Researcher: The target is quinol monooxygenase YgiN, from Alphaproteobacteria, and the binder is a nanobody.

Target sequence: MYAVCVKFEIAAGQMAAFLPLVRTNAAASVRDEVGCHRFDVLTDATKPGQVFLYELYDDCAAFDVHLTTPHFHVFDDATNAMIVGKHLDLWDTVTP

Starting nanobody: EVQLVESGGGLVQAGGSLRLSCVASGITHRPLGMAWYRQPPGNERDWVATIARTVTNYADSVKGRFTVSRDNAKNTLYLQMNSLEPEDTATYYCWDHFNRIWGQGTLVTVSS

A model of the two together, with the target as the first chain:
Amino acid sequence: MYAVCVKFEIAAGQMAAFLPLVRTNAAASVRDEVGCHRFDVLTDATKPGQVFLYELYDDCAAFDVHLTTPHFHVFDDATNAMIVGKHLDLWDTVTP
Amino acid sequence: EVQLVESGGGLVQAGGSLRLSCVASGITHRPLGMAWYRQPPGNERDWVATIARTVTNYADSVKGRFTVSRDNAKNTLYLQMNSLEPEDTATYYCWDHFNRIWGQGTLVTVSS
């Protein structure tokens, strides 16, 4: 399994607009990508303006497919101006 | 600092071809995903094509006519545009998803 961890910092006042968009992308990823097994959207009341994504794919090629999907591009285009920070962390081995 | 510079735009007759280039400078991390977008005059920006390492995908309106590719040694993203139509007239932008950076754009005008 290939894990993708994303931490977003969202611009002040943009969380209400951002969350439905990322949830739509998450649902479409699990529904429409055979190689996407999990796409969790995490928030925490003590971490305002932060959103964490936990994504599981078959392998790095399956994550590459995710990056080429129409639902990813809709999300990416709609949210670009809302994001003030993004950190991507990739893991090639997942031991349950 | 990462910068993207597009080139290769211009005026072309319908049915013609153009090849756009996007040169990346200041890369501190190899791009995992890069895309071409276009903005027709007076309209919203539309996705055109994406390349993620070796996987590519295209908007339905350009499939079979456009090809995205890259040369990692030159840090350059390409868009080969064939069988151009007047509706392909737009400013074309490259996009680096992970660095969240747009290029300045290159204008393509397709005349009938």
């Amino acid at each position: 399994m290939y894990a993708v961890c994303v931490k977003f910092e969202i611009a002040a006042g943009q969380m209400a607009a951002f969350l439905p968009l990322v949830r739509t992308n998450a649902a479409a990823s699990v529904r429409d990508e055979v190689g996407c097994h999990r796409f969790d959207v995490l928030t925490d009341a003590t971490k305002p303006g932060q959103v964490f994504l936990y994504e599981l794919y078959d392998d790095c090629a399956a994550f590459d497919v995710h990056l080429t999907t129409p639902h990813f591009h809709v999300f990416d285009d709609a949210t670009n101006a809302m994001i003030v920070g993004k950190h991507l962390d990739l893991w090639d081995t997942v031991t349950p | 600092e990462v910068q993207l510079v597009e080139s290769g735009g211009g005026l072309v007759q319908a049915g013609g071809s153009l090849r756009l280039s996007c040169v990346a400078s200041g890369i501190t991390h190899r791009p995992l995903g890069m895309a071409w977008y276009r903005q027709p005059p007076g309209n919203e920006r539309d996705w055109v094509a994406t390349i993620a390492r070796t996987v590519t995908n295209y908007a339905d309106s350009v499939k079979g006519r456009f090809t995205v590719s890259r040369d990692n040694a030159k840090n350059t993203l390409y868009l080969q545009m064939n069988s151009l139509e007047p509706e392909d007239t737009a400013t074309y932008y490259c996009w680096d998803h992970f660095n969240r950076i747009w290029g300045q754009g290159t204008l393509v005008t397709v005349s009938s």

Where is the site?

Modeller: It spans a helical stretch of the target, bearing acidic D64, D76 and D77, and a strand carrying K86 and L88. Numbering is sequential along each chain, with no antibody scheme. All structures and binding outcomes here are predictions, untested by experiment. Each step is compared with the parent sequence, the best design so far.

Researcher: The first step is R53L+W95N. Binder R53 forms a salt bridge with target D64, while W95 hydrogen-bonds to target D76 and rests against N80.

Modeller: The variant is less likely to bind, by the model. No reliable binding arrangement emerges, so contacts cannot explain why.

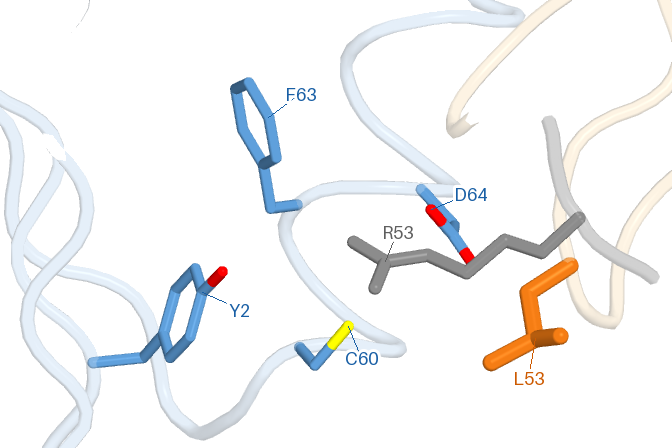
R53L is shown near target Y2, C60, F63 and D64, with the old side chain gray, the new one orange and target residues blue. Here and below, any dashes link polar atoms that lie close in one sampled model; the text goes by what most predictions agree on, which may be fewer bonds.

Researcher: What about R53G+W95K, replacing the same two residues?

Modeller: That is computed to be favorable and becomes the parent sequence. K95 forms salt bridges with target D76 and D77. G53 only grazes target D64, but binder R30 takes over that salt bridge. A positive charge beside two aspartates plausibly outweighs some lost contacts with target H73.

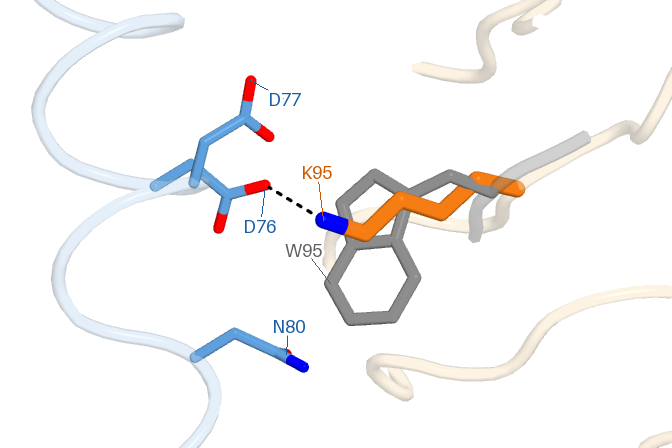
W95K is shown with target D76, D77 and N80.

Researcher: Next is P31D+A35P+R100L. Binder P31 and A35 have no stable contacts. R100 bonds with target D76 and N80, but lies near the positive K86.

Modeller: This design is more likely to bind, by the model, and all three changes carry forward. L100 lies against target I83 and K86, P35 meets target H73, and D31 brushes target D64. Relieving charge repulsion and adding nonpolar contact may both help, though neither is isolated.

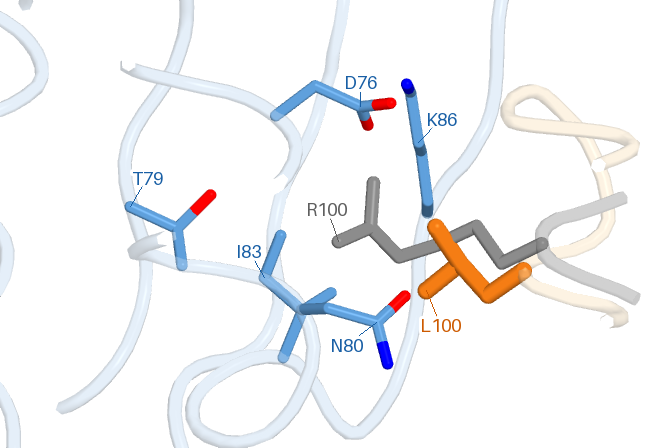
R100L is shown with target D76, N80, I83 and K86.

Researcher: And A52I+G53K, in CDR2? A52 sits against target D64 and L67, while G53 hardly reaches D64.

Modeller: The pair is computed to be strongly unfavorable. I52 adds contact with target T68 and K53 pairs with target D64, while binder V55 loses D64. These contacts do not explain so large a drop, though isoleucine may crowd the loop.

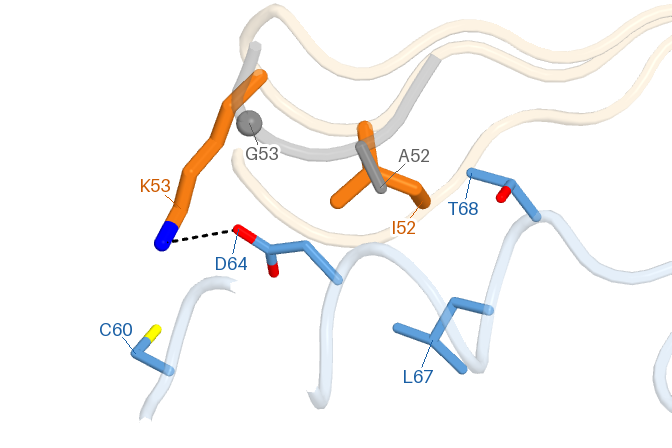
A52I+G53K is shown with target D64, L67 and T68.

Researcher: How does P35Q+K95T+F98M fare? P35 touches target H73, K95 bonds with target D76 and N80, and F98 leans on target L88.

Modeller: It is far less likely to bind, by the model, and cannot be placed with confidence. Losing the charge at binder position 95 is one possible cause.

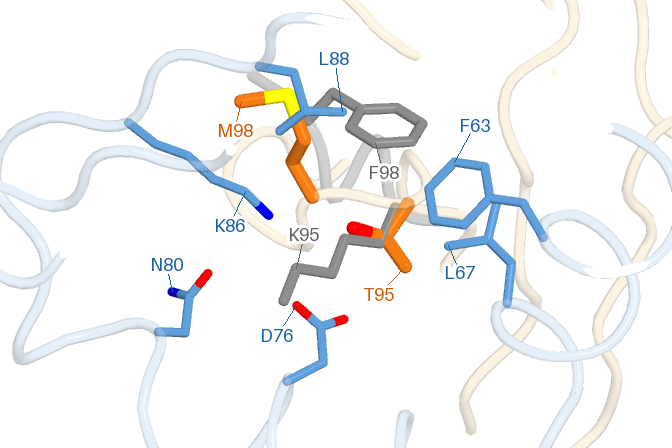
K95T+F98M is overlaid on the parent's pose near target F63, L67, D76, N80 and L88.

Researcher: What of G33L alone? This CDR1 glycine just skims target L67.

Modeller: It is computed to be strongly unfavorable. L33 does pack against target L67, but binder H97 trades its backbone hydrogen bond to target K86 for a side-chain one. The added bulk may disturb how the loops sit.

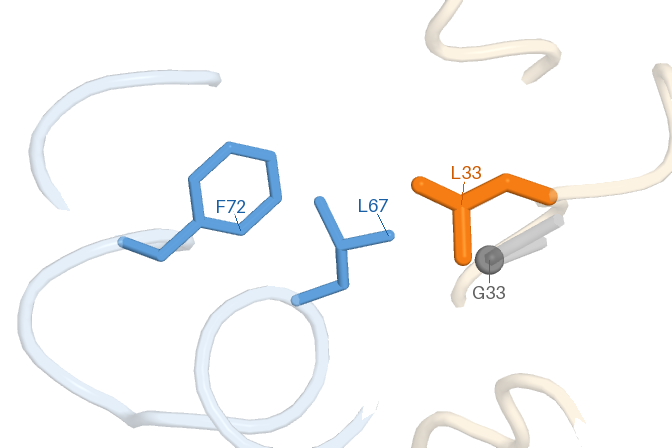
G33L is shown with target L67 and F72.

Researcher: Then F98L, in CDR3, where the phenylalanine contacts target L88?

Modeller: The change is computed to be favorable and is kept. L98 still touches target L88, and binder L32 now joins it. The smaller side chain may let CDR1 settle onto this nonpolar patch.

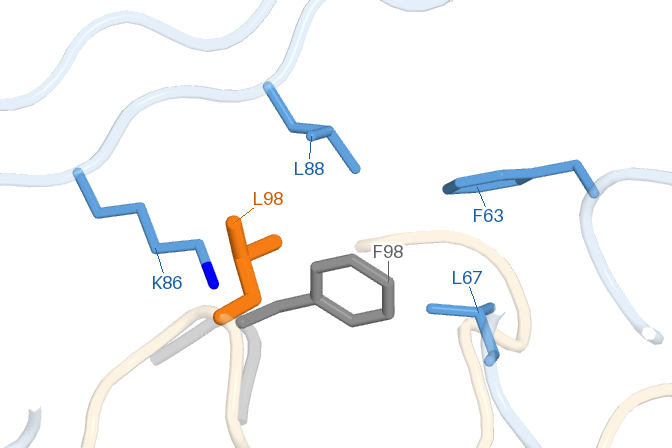
F98L is shown with target F63, L67, K86 and L88.

Researcher: Now K95R+H97T+L98Y. K95 bonds with target D76 and N80, H97 touches target F72 and has the backbone bond to K86, and L98 meets target L88.

Modeller: The result is more likely to bind, by the model, and becomes the parent sequence. Those partners all remain, while T97 adds target D76, Y98 adds target H87, and binder W102 hydrogen-bonds to target N80. Broader contact across helix and strand probably helps, but no single change can take the credit. Position 98 evidently can still hold a ring.

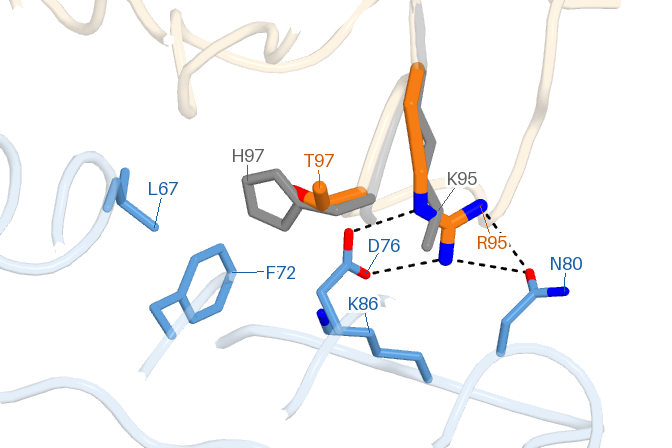
K95R+H97T is shown with target F72, D76, N80 and K86.

Researcher: What about R30I+T97H+L100R? R30 contacts target Y2, D64 and L90. T97 contacts target F72, D76 and K86, and L100 covers target I83 and K86.

Modeller: The set is computed to be strongly unfavorable. I30 makes no lasting contact, H97 lacks threonine's packing against target D76, and binder Y37 and W102 lose hydrogen bonds. R100 bonds to the target backbone at I83 and V84, but returning a positive charge near K86 may be costly.

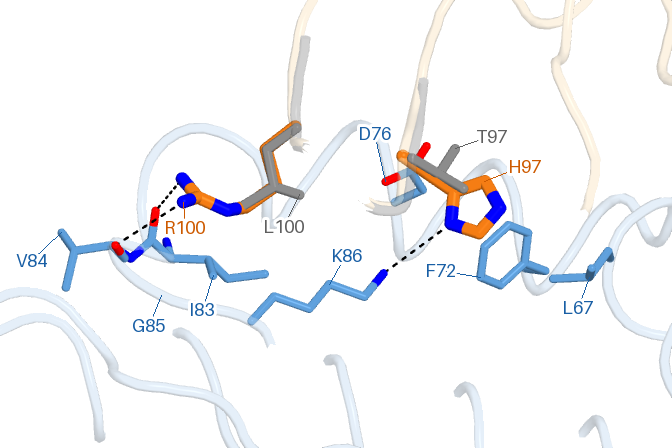
T97H+L100R is shown with target F72, D76, I83, V84 and K86.

Researcher: And R30I by itself, replacing the arginine that pairs with target D64?

Modeller: It is about as likely to bind, by the model, so the parent sequence stays. I30 holds none of arginine's contacts, which suggests they are dispensable. The previous drop therefore probably involves T97H, L100R or both.

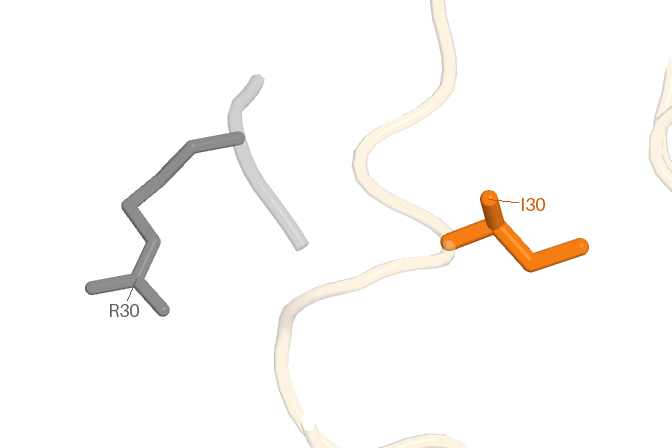
R30I is shown with the parent overlaid on the new pose and no target residue close enough to draw.

Researcher: Next comes T50D+A52I. T50 touches target T68 and hydrogen-bonds to H73, while A52 lies against target D64 and L67.

Modeller: This variant is far less likely to bind, by the model, with no dependable pose to inspect. Burying an aspartate could be expensive, and isoleucine may again be too large.

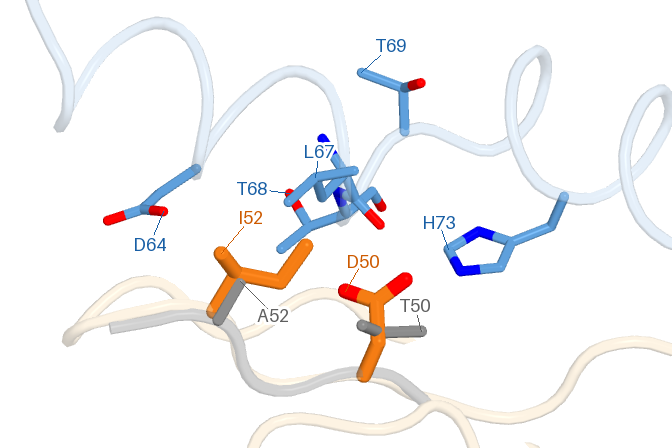
T50D+A52I is overlaid on the parent's pose near target D64, L67, T68 and H73.

Researcher: How about A52P+Y98F? A52 has those same partners, and Y98 rests on target H87 and L88.

Modeller: It is computed to be strongly unfavorable. P52 adds target T68, and F98 exchanges target H87 for L67. In the binder framework, Y37 loses target H73 and R45 loses its salt bridge to target D77, suggesting that the nanobody shifts on the helix.

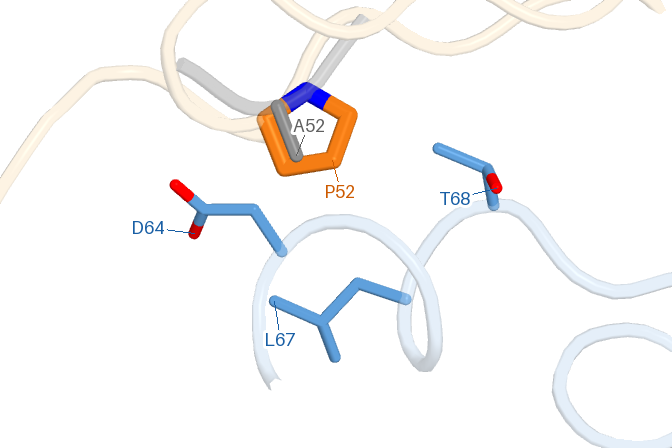
A52P is shown with target D64, L67 and T68.

Researcher: R95W restores the starting residue. The arginine has a salt bridge to target D76 and a hydrogen bond to N80. What happens?

Modeller: The design is far less likely to bind, by the model. W95 touches both target residues and hydrogen-bonds to D76, but the salt bridge is gone, as is binder Y37's bond to D76. This lone change supports the inference that the acidic patch prefers a positive partner.

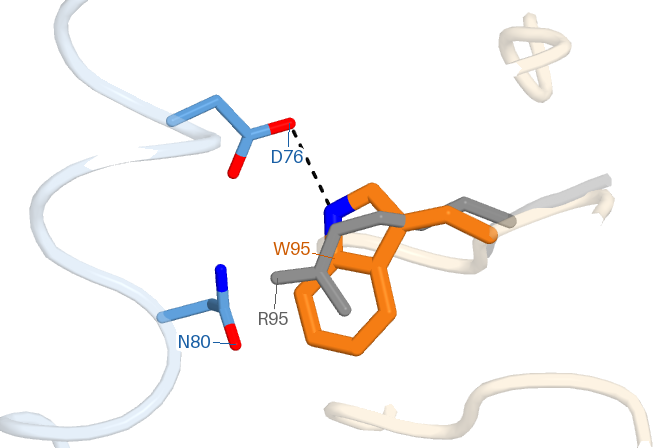
R95W is shown with target D76 and N80.

Researcher: And R30S+G33F? R30 reaches target Y2, D64 and L90, while G33 scarcely meets target L67.

Modeller: The pair is computed to be unfavorable. S30 has no persistent contact, F33 presses on target L67 and F72, and binder R95 loses its bond to target N80. Since R30 seems dispensable, bulk at position 33 is the likelier cause.

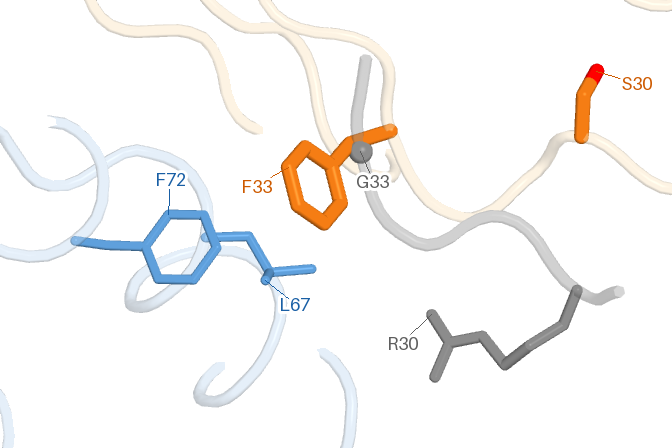
R30S+G33F is shown near target L67 and F72, with the parent overlaid on the new pose.

Researcher: What does D31N+N57H+L100F do? D31 grazes target D64, N57 hydrogen-bonds to the backbone of target T68, and L100 contacts target I83 and K86.

Modeller: It is computed to be strongly unfavorable, and the placement is too uncertain to assign contacts. Histidine may fail to reproduce asparagine's hydrogen bond, but the changes cannot be separated.

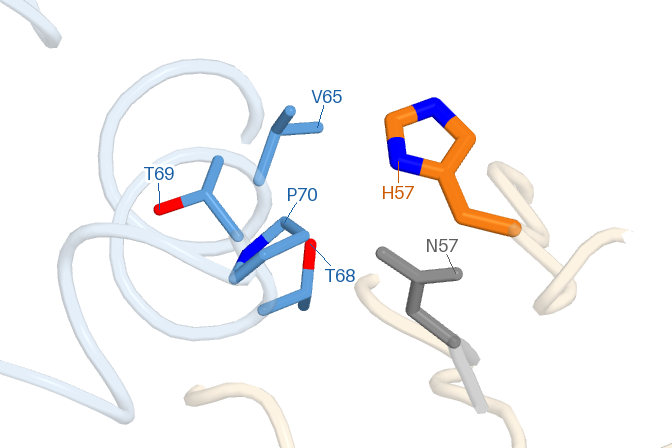
N57H is shown with target V65, T68, T69 and P70.

Researcher: Consider N57S+R95Q+L100F. N57 and L100 start with those same contacts, and R95 bonds with target D76 and N80.

Modeller: That design is far less likely to bind, by the model. S57 touches target T68 without the hydrogen bond, Q95 has no steady partner, and binder P35 and Y37 lose target H73. F100 keeps leucine's partners, so the missing polar bonds seem the likelier explanation.

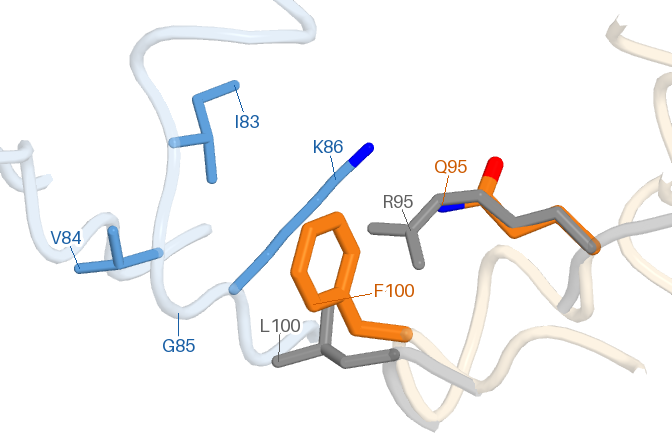
R95Q+L100F is shown near target I83, V84, G85 and K86, with the parent overlaid on the new pose.

Researcher: And T97I+Y98F? T97 contacts target F72, D76 and K86, and Y98 contacts target H87 and L88.

Modeller: This step is computed to be unfavorable. I97 keeps threonine's contacts, while F98 touches target L67, K86 and L88 but leaves H87. Both changes remove a hydroxyl, which may suit this partly polar surface less well.

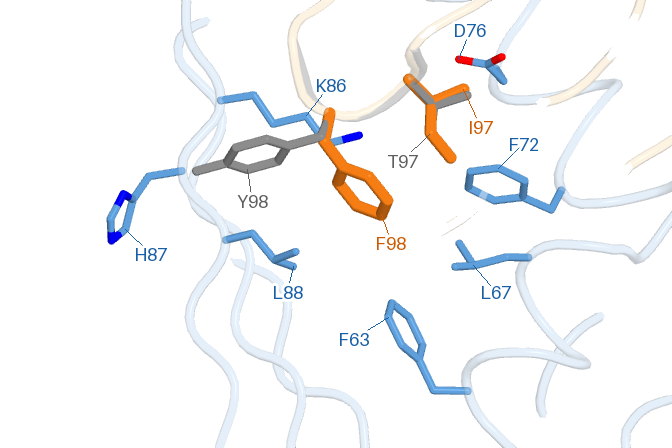
T97I+Y98F is shown with target L67, F72, D76, K86, H87 and L88.

Researcher: Which design is best overall?

Modeller: The parent sequence reached with K95R+H97T+L98Y. It differs from the start by P31D+A35P+R53G+W95R+H97T+F98Y+R100L and is far more likely to bind, by the model.

Final nanobody: EVQLVESGGGLVQAGGSLRLSCVASGITHRDLGMPWYRQPPGNERDWVATIAGTVTNYADSVKGRFTVSRDNAKNTLYLQMNSLEPEDTATYYCRDTYNLIWGQGTLVTVSS

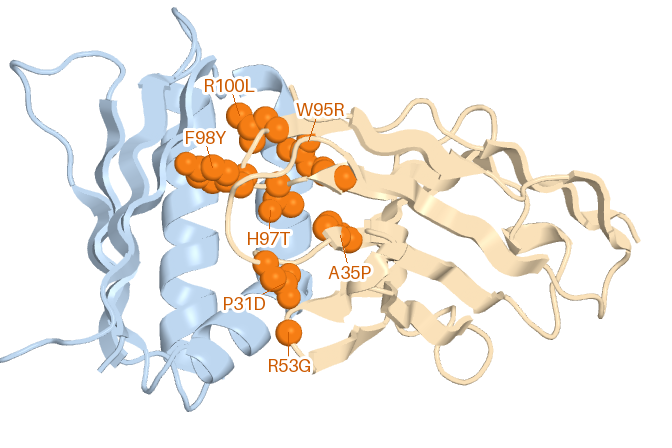
The final complex is shown with the target pale blue, the binder pale orange and side chains that differ from the start as orange spheres.

Researcher: What does this target want from a binder?

Modeller: The predictions most clearly favor a positive side chain at binder position 95, facing target D76 and N80. They also favor threonine at 97 against target F72 and D76, tyrosine at 98 over target H87 and L88, and leucine at 100 beside target I83 and K86, though these three come from combined changes. At 98, leucine is also preferred to phenylalanine.

Along the helical stretch, the favored design holds target H73 with binder P35, Y37, W47 and T50, and the backbone of target T68 with binder N57. Binder R30 appears optional despite its contacts.

The predictions argue against a neutral residue at binder position 95 and bulk in place of G33. Less directly, they disfavor enlarging A52, replacing N57 or putting arginine at 100 near target K86. Filling space at the binder's small residues can add contacts and still lower the predicted chance of binding.